Mutations in an antibody Fv modelled against Cmr5

The starting design was an antibody Fv set against a helical surface of Cmr5, a CRISPR type III-B/RAMP module-associated protein from Halanaerobiales. The target sequence may cover only one domain. All structures and changes in binding came from computation, and none was measured.

Target: MENKNVSLQISAYSYKCITEISDKKYKAKYKTIAKKLGQMILKNGLIQTLVFLHSKNKDEHKQLIKHLVKWWEKTSRLDGSLVTKEIDYEDEEMSTANQKALEKVTQLSSKNYKLYTKESLKLSIWLARLADGMIADEE

Starting design: VH: EVQLEESGPELVKPGASVKISCKASGYQFTDFLINWLRQKPGQGLEWIGWVVQDFDEYNEKFKDKATLTADTSSSIVYMHLSSLTSDDNAVYFCTRGDYSGTLAYWGEGTLLTVSS VL: DILMTQTPLSLPVSLGDQASISCRSSQSLVLYNGVTFLEWYLQKPGQSPTLLIYKGGKRASGVPDRFSGSGSGTDFTLKISRVEAEDLGVYYCFQGLVIPFTFGAGTKLEVK

Binder residues carry the prefix H: (heavy chain) or L: (light chain), target residues carry none, and numbering is sequential along each chain. CDR-H2 lay against L42 and the stretch from K114 to K122, where H:D54, H:D56 and H:E57 formed salt bridges with lysines. The light chain covered L8, Y15, W126, L130 and G133, and L:K55 paired with D132. Both CDR3 loops made backbone hydrogen bonds to R129. Each variant was built on, and compared with, the best design so far, termed the working design.

The first variant combined H:L33I, H:S100T, L:Y32S and L:F37I and greatly underperformed the starting design in silico. It could not be placed reliably on the target. Originally, H:L33 had grazed I125, the H:S100 backbone had bonded to R129, L:Y32 had rested against Y15, and L:F37 had covered W126, R129 and L130. Removing aromatic surface from CDR-L1 may have been costly, but no mutation was isolated.

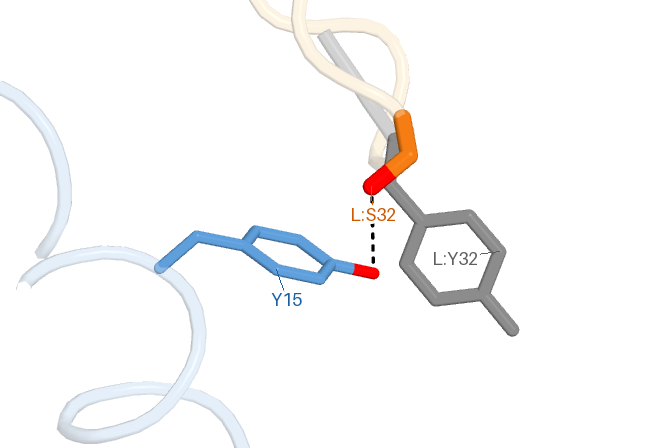
L:Y32S beside target Y15, with the old side chain in gray, the new one in orange and target residues in blue. Only one of the repeated predictions is pictured each time, with dashes for its possible hydrogen bonds; only those that persist from model to model count as bonds in the text.

L:Y32A alone was predicted to impair binding severely. The tyrosine had lain against Y15, and with alanine no dependable binding mode emerged. A methyl group cannot replace the broad face of a ring, which suggested that this aromatic contact helped anchor the light chain.

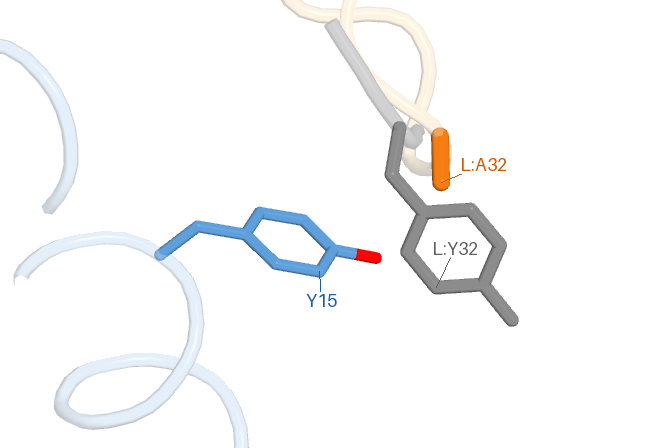
L:Y32A next to target Y15.

A variant carrying H:L33H, H:Y99F, L:Y32R and L:V98M was a far poorer predicted binder, and its position on the target was uncertain. The original heavy-chain residues had only skimmed I125 and, for H:Y99, R129, while L:V98 had contacted L8. The renewed loss of the L:Y32 ring was a plausible cause, although the other mutations could have contributed.

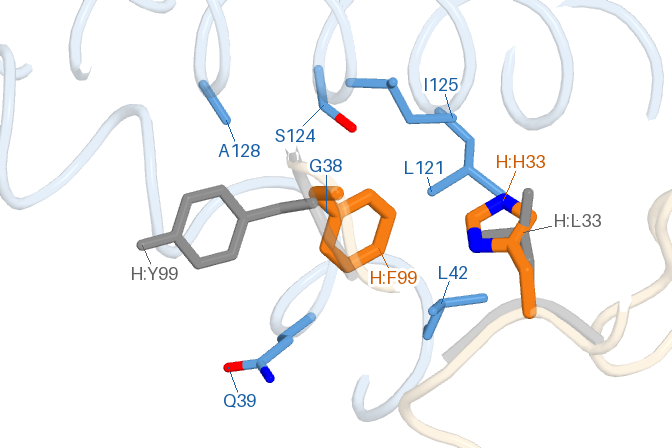
H:Y99F and H:L33H among target residues including Q39, L42, L121 and I125.

Together, H:Y99W and H:S100P were predicted to be strongly deleterious. The light contact of H:Y99 with I125 and R129, and the backbone bond from H:S100 to R129, gave way to a complex that could not be modelled reliably. Tryptophan adds bulk and proline restricts the backbone, so either could have distorted CDR-H3.

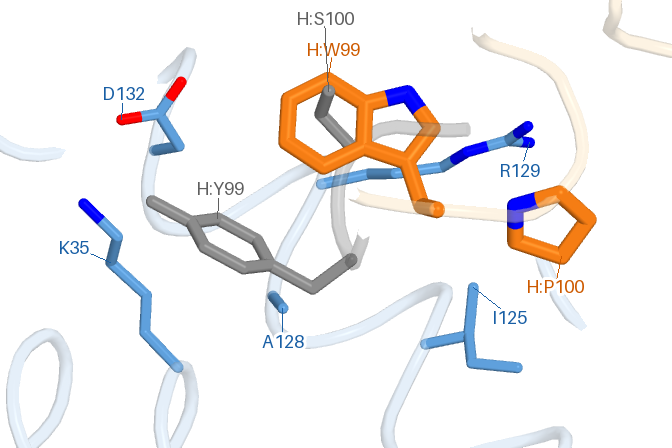
H:Y99W and H:S100P near target K35, I125, A128, R129 and D132.

The combination of H:E57D, H:Y99L, L:L97K and L:V98I probably underperformed in silico. H:D57 kept the salt bridge to K122, and L:I98 reached S7 as well as L8. H:L99 made fuller contact than the tyrosine, meeting G38, Q39, L42 and I125, and H:D31 gained a backbone hydrogen bond to Q39. However, L:K97 only brushed S7, W126 and R129, whereas leucine had fitted against L8 and W126. A positive charge in this greasy spot near an arginine may have outweighed the gains.

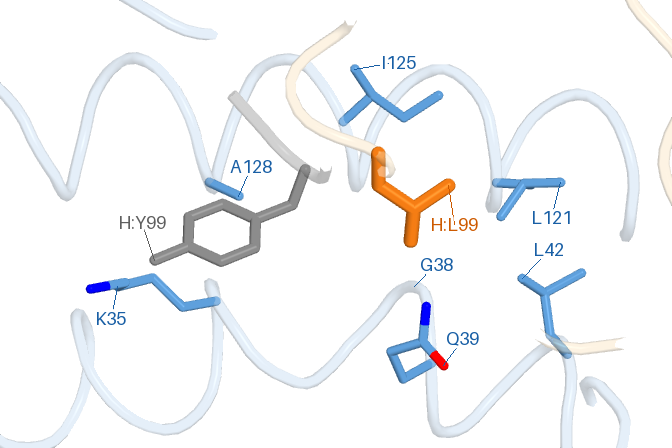
H:Y99L with target residues including G38, Q39, L42 and I125.

Introducing H:D31L, H:F55D, H:D56E and L:L97V was predicted to impair binding greatly. H:L31 turned glancing contacts with L42 and K43 into closer ones, and L:V97 kept W126 while trading L8 for a backbone hydrogen bond to S7. In CDR-H2, H:D55 remained against K118 and L121 but lost T117, and H:E56 lost both the salt bridge and the backbone bond to K118. These losses were the likelier explanation, suggesting that the lysine-rich helix called for nonpolar cover and well-placed acids rather than simply more negative charge.

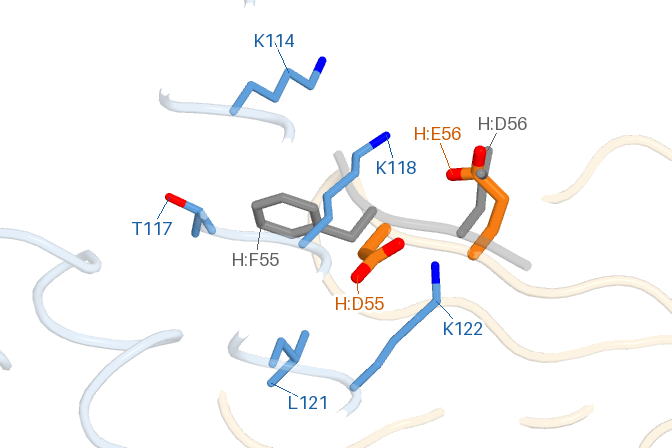
H:F55D and H:D56E facing target K114, T117, K118, L121 and K122.

On its own, L:Y32R greatly underperformed in silico. The tyrosine contact with Y15 was removed, and no trustworthy arrangement of the complex was found. Arginine can stack against aromatic rings, but here a long, charged side chain apparently served no better than alanine.

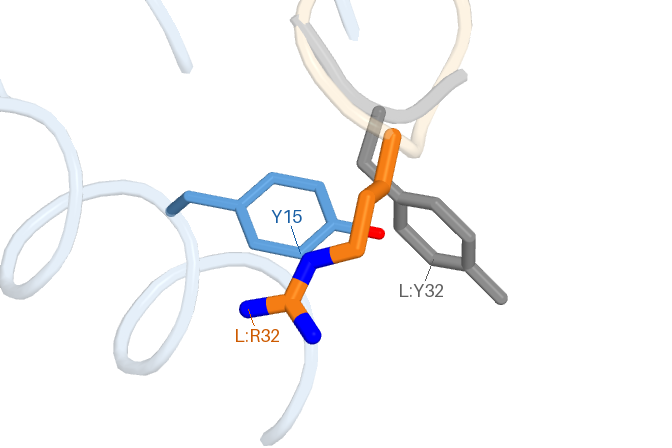
L:Y32R alongside target Y15.

Pairing H:Y99D with L:L97F gave a poorer predicted binder. H:D99 made no persistent contact where tyrosine had grazed I125 and R129, while L:F97 kept L8 and W126 and added S11. Elsewhere, the H:D54 salt bridge to K114 and the H:S100 backbone bond to R129 disappeared. Either mutation might have unsettled these polar contacts.

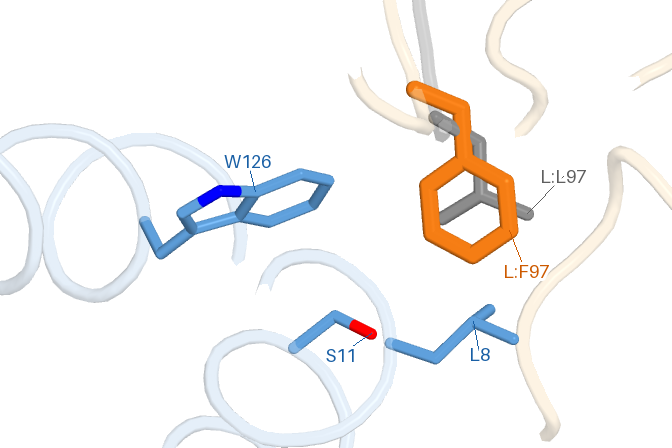
L:L97F with target L8, S11 and W126.

H:S100T with L:V98Q was predicted to improve binding, and this variant became the working design. H:T100 merely brushed R129 instead of bonding to it, and L:Q98 lightly touched S7 and L8 where valine had sat against L8. L:L97 also lost L8, while L:N33 gained contact with M134. These mostly looser contacts did not explain the improvement, and neither mutation could be credited alone.

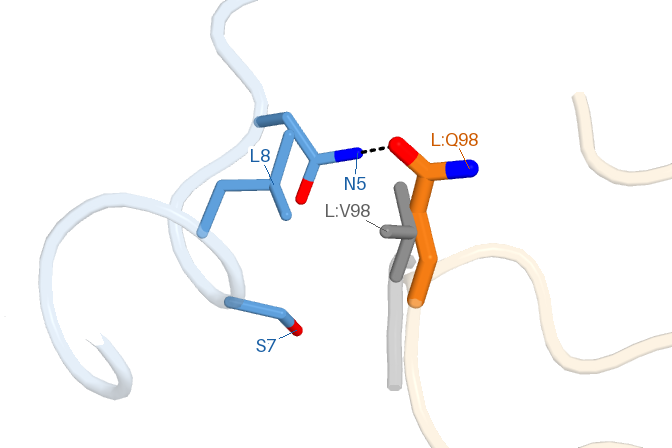
L:V98Q near target N5, S7 and L8.

H:Q53G was predicted to be deleterious. Glutamine had rested against L42 and hydrogen-bonded to its backbone, whereas glycine made no lasting contact. The side chain probably helped secure this edge of the interface, and glycine may also have made CDR-H2 more flexible.

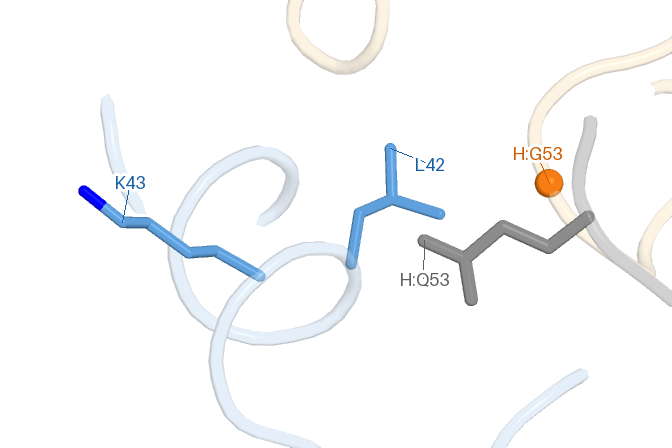
H:Q53G beside target L42 and K43.

L:L97V alone was predicted to be neutral and was not retained. Valine contacted W126, as leucine had. H:F55 gained contact with K114 and H:E57 a salt bridge to K118, while H:Q53 lost its nonpolar contact with L42. A smaller aliphatic side chain thus seemed sufficient beside the tryptophan.

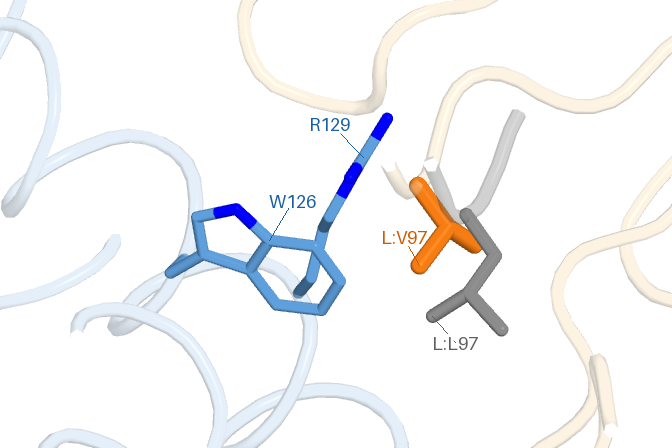
L:L97V with target W126 and R129.

The variant with H:L33F, L:Y32D, L:F37D and L:L97P underperformed the working design in silico. The Fv shifted on the target and formed several new contacts. H:F33 reached I125, L:D37 gave up W126 but formed a salt bridge with R129, and L:P97 spread from W126 to I125 and R129. H:F55 met K114, H:E57 paired with K118, and L:L31 met Y15. L:D32 hydrogen-bonded to Y15, replacing the tyrosine's packing against S11 and Y15. The gains may not have repaid the loss of that ring, though its effect was not isolated here.

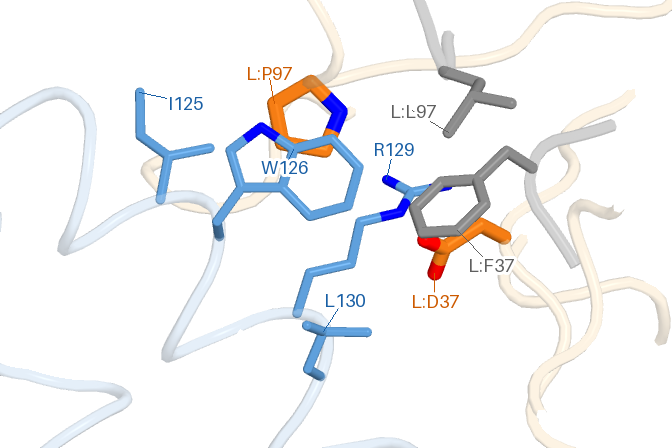
L:F37D and L:L97P opposite target I125, W126, R129 and L130.

Predicted binding was severely impaired by H:F55N with H:Y99G, and the model did not settle on a credible complex. H:F55 had covered T117, K118 and L121, and H:Y99 had contacted A128 in the working design. As with aspartate earlier, a small polar residue at H:55 accompanied a large decline, although glycine in CDR-H3 might also have been responsible.

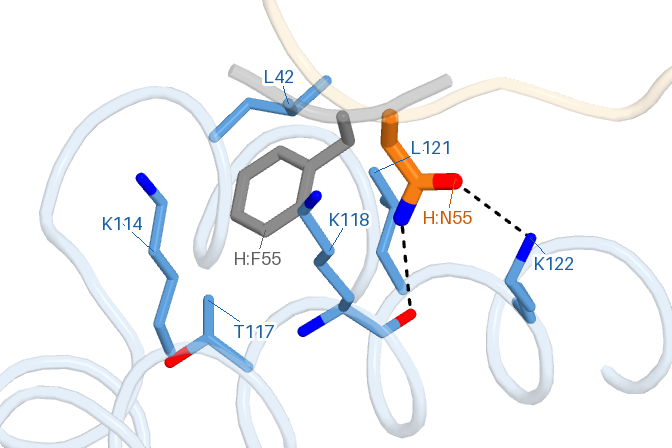
H:F55N among target residues including T117, K118 and L121.

Combining H:Y99Q, L:N33P, L:G96N and L:L97V produced a better predicted binder, and all four mutations entered the working design. H:Q99 left A128 to graze K35 and Q39, L:P33 left M134 to graze Y15, and L:V97 stayed against W126. L:N96 kept the backbone hydrogen bond to R129 and added one through its side chain, whose amide oxygen suits an arginine donor. L:Y32 gained hydrogen bonds to the side chain and backbone of S11, and H:F55 reached K114, while H:Q53 lost its packing against L42. The new hydrogen bonds were a plausible source of the gain. L:L97V had been neutral alone, and the other mutations were not separated.

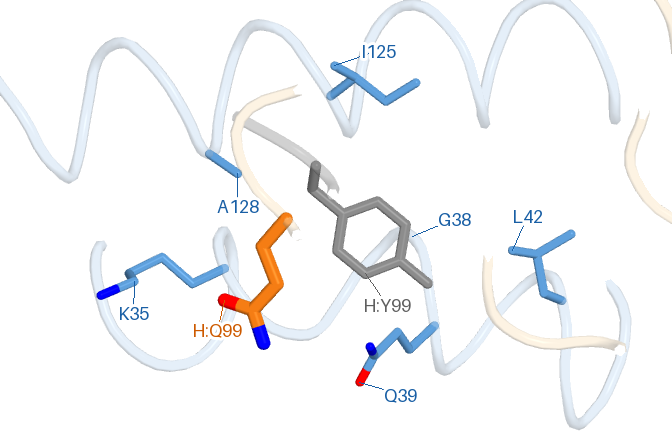
H:Y99Q with target residues including K35, Q39, I125 and A128.

L:V97F was predicted to be strongly deleterious. Phenylalanine contacted W126 just as valine had, but CDR-L1 rearranged. L:Y32 lost its hydrogen bonds and packing with S11 and met M134, while L:L31 gained Y15 and L130. The bulky ring probably displaced the neighbouring loop, consistent with the earlier decline in a variant carrying phenylalanine here.

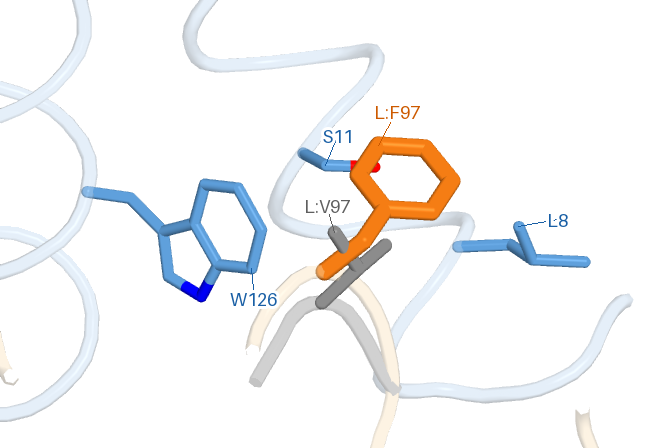
L:V97F beside target L8, S11 and W126.

L:F37I outperformed the working design in silico and was retained. Phenylalanine had covered W126, R129 and L130, whereas isoleucine contacted only R129. L:V35 took up contact with L130, and H:E57 settled against K118. The side-chain bond from L:Y32 to S11, the L:I99 backbone bond to S7 and a contact between L:Q98 and N5 were lost. The contacts gave no clear explanation, though a smaller side chain may have let CDR-L1 sit more comfortably. The same mutation had appeared in the first variant, where the accompanying loss of L:Y32 may have masked any benefit.

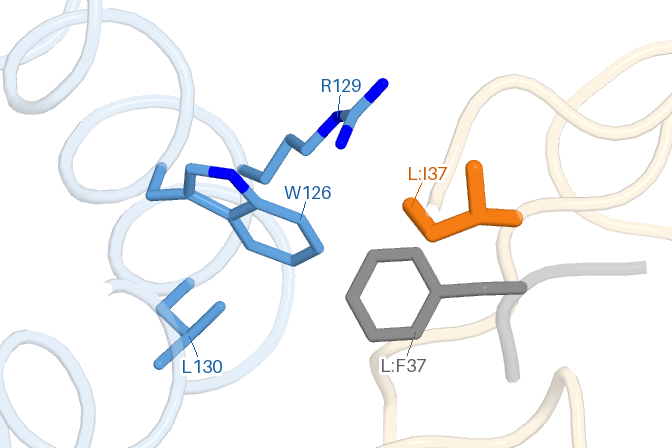
L:F37I with target W126, R129 and L130.

This variant was the best overall, a far better predicted binder than the starting design, and its interface was modelled with confidence. It carried H:Y99Q, H:S100T, L:N33P, L:F37I, L:G96N, L:L97V and L:V98Q.

Final design: VH: EVQLEESGPELVKPGASVKISCKASGYQFTDFLINWLRQKPGQGLEWIGWVVQDFDEYNEKFKDKATLTADTSSSIVYMHLSSLTSDDNAVYFCTRGDQTGTLAYWGEGTLLTVSS VL: DILMTQTPLSLPVSLGDQASISCRSSQSLVLYPGVTILEWYLQKPGQSPTLLIYKGGKRASGVPDRFSGSGSGTDFTLKISRVEAEDLGVYYCFQNVQIPFTFGAGTKLEVK

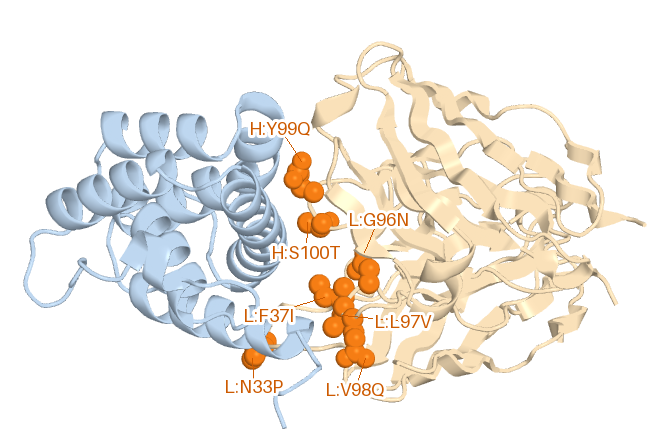
The final complex, with the target in pale blue, the binder in pale orange and side chains that differ from the start as orange spheres.

The predictions favored a tyrosine at L:32, lying against S11, Y15 and L130 and hydrogen-bonded to the S11 backbone. Every variant that replaced it fared worse. Nearby, they favored modest aliphatic side chains, with valine or leucine at L:97 against W126 and isoleucine at L:37 against R129. Phenylalanine was disfavored at L:97 and inferior to isoleucine at L:37. In the final model, R129 also hydrogen-bonded to L:N96 and the H:T100 backbone, L:V35 covered L130, G133 and M134, and L:K55 paired with D132.

On the heavy chain, the predictions favored keeping CDR-H2 intact, with glutamine at H:53 to bond to the L42 backbone, phenylalanine at H:55 over T117, K118 and L121, and acidic residues at H:54 and H:57 to pair with K114, K118 and K122. Glycine at H:53 was disfavored on its own. Evidence from combined mutations also cautioned against small polar residues at H:55, glutamate at H:56, lysine at L:97 and proline at H:100. Additional contacts alone did not ensure better predicted binding, particularly when they came at the expense of these anchors.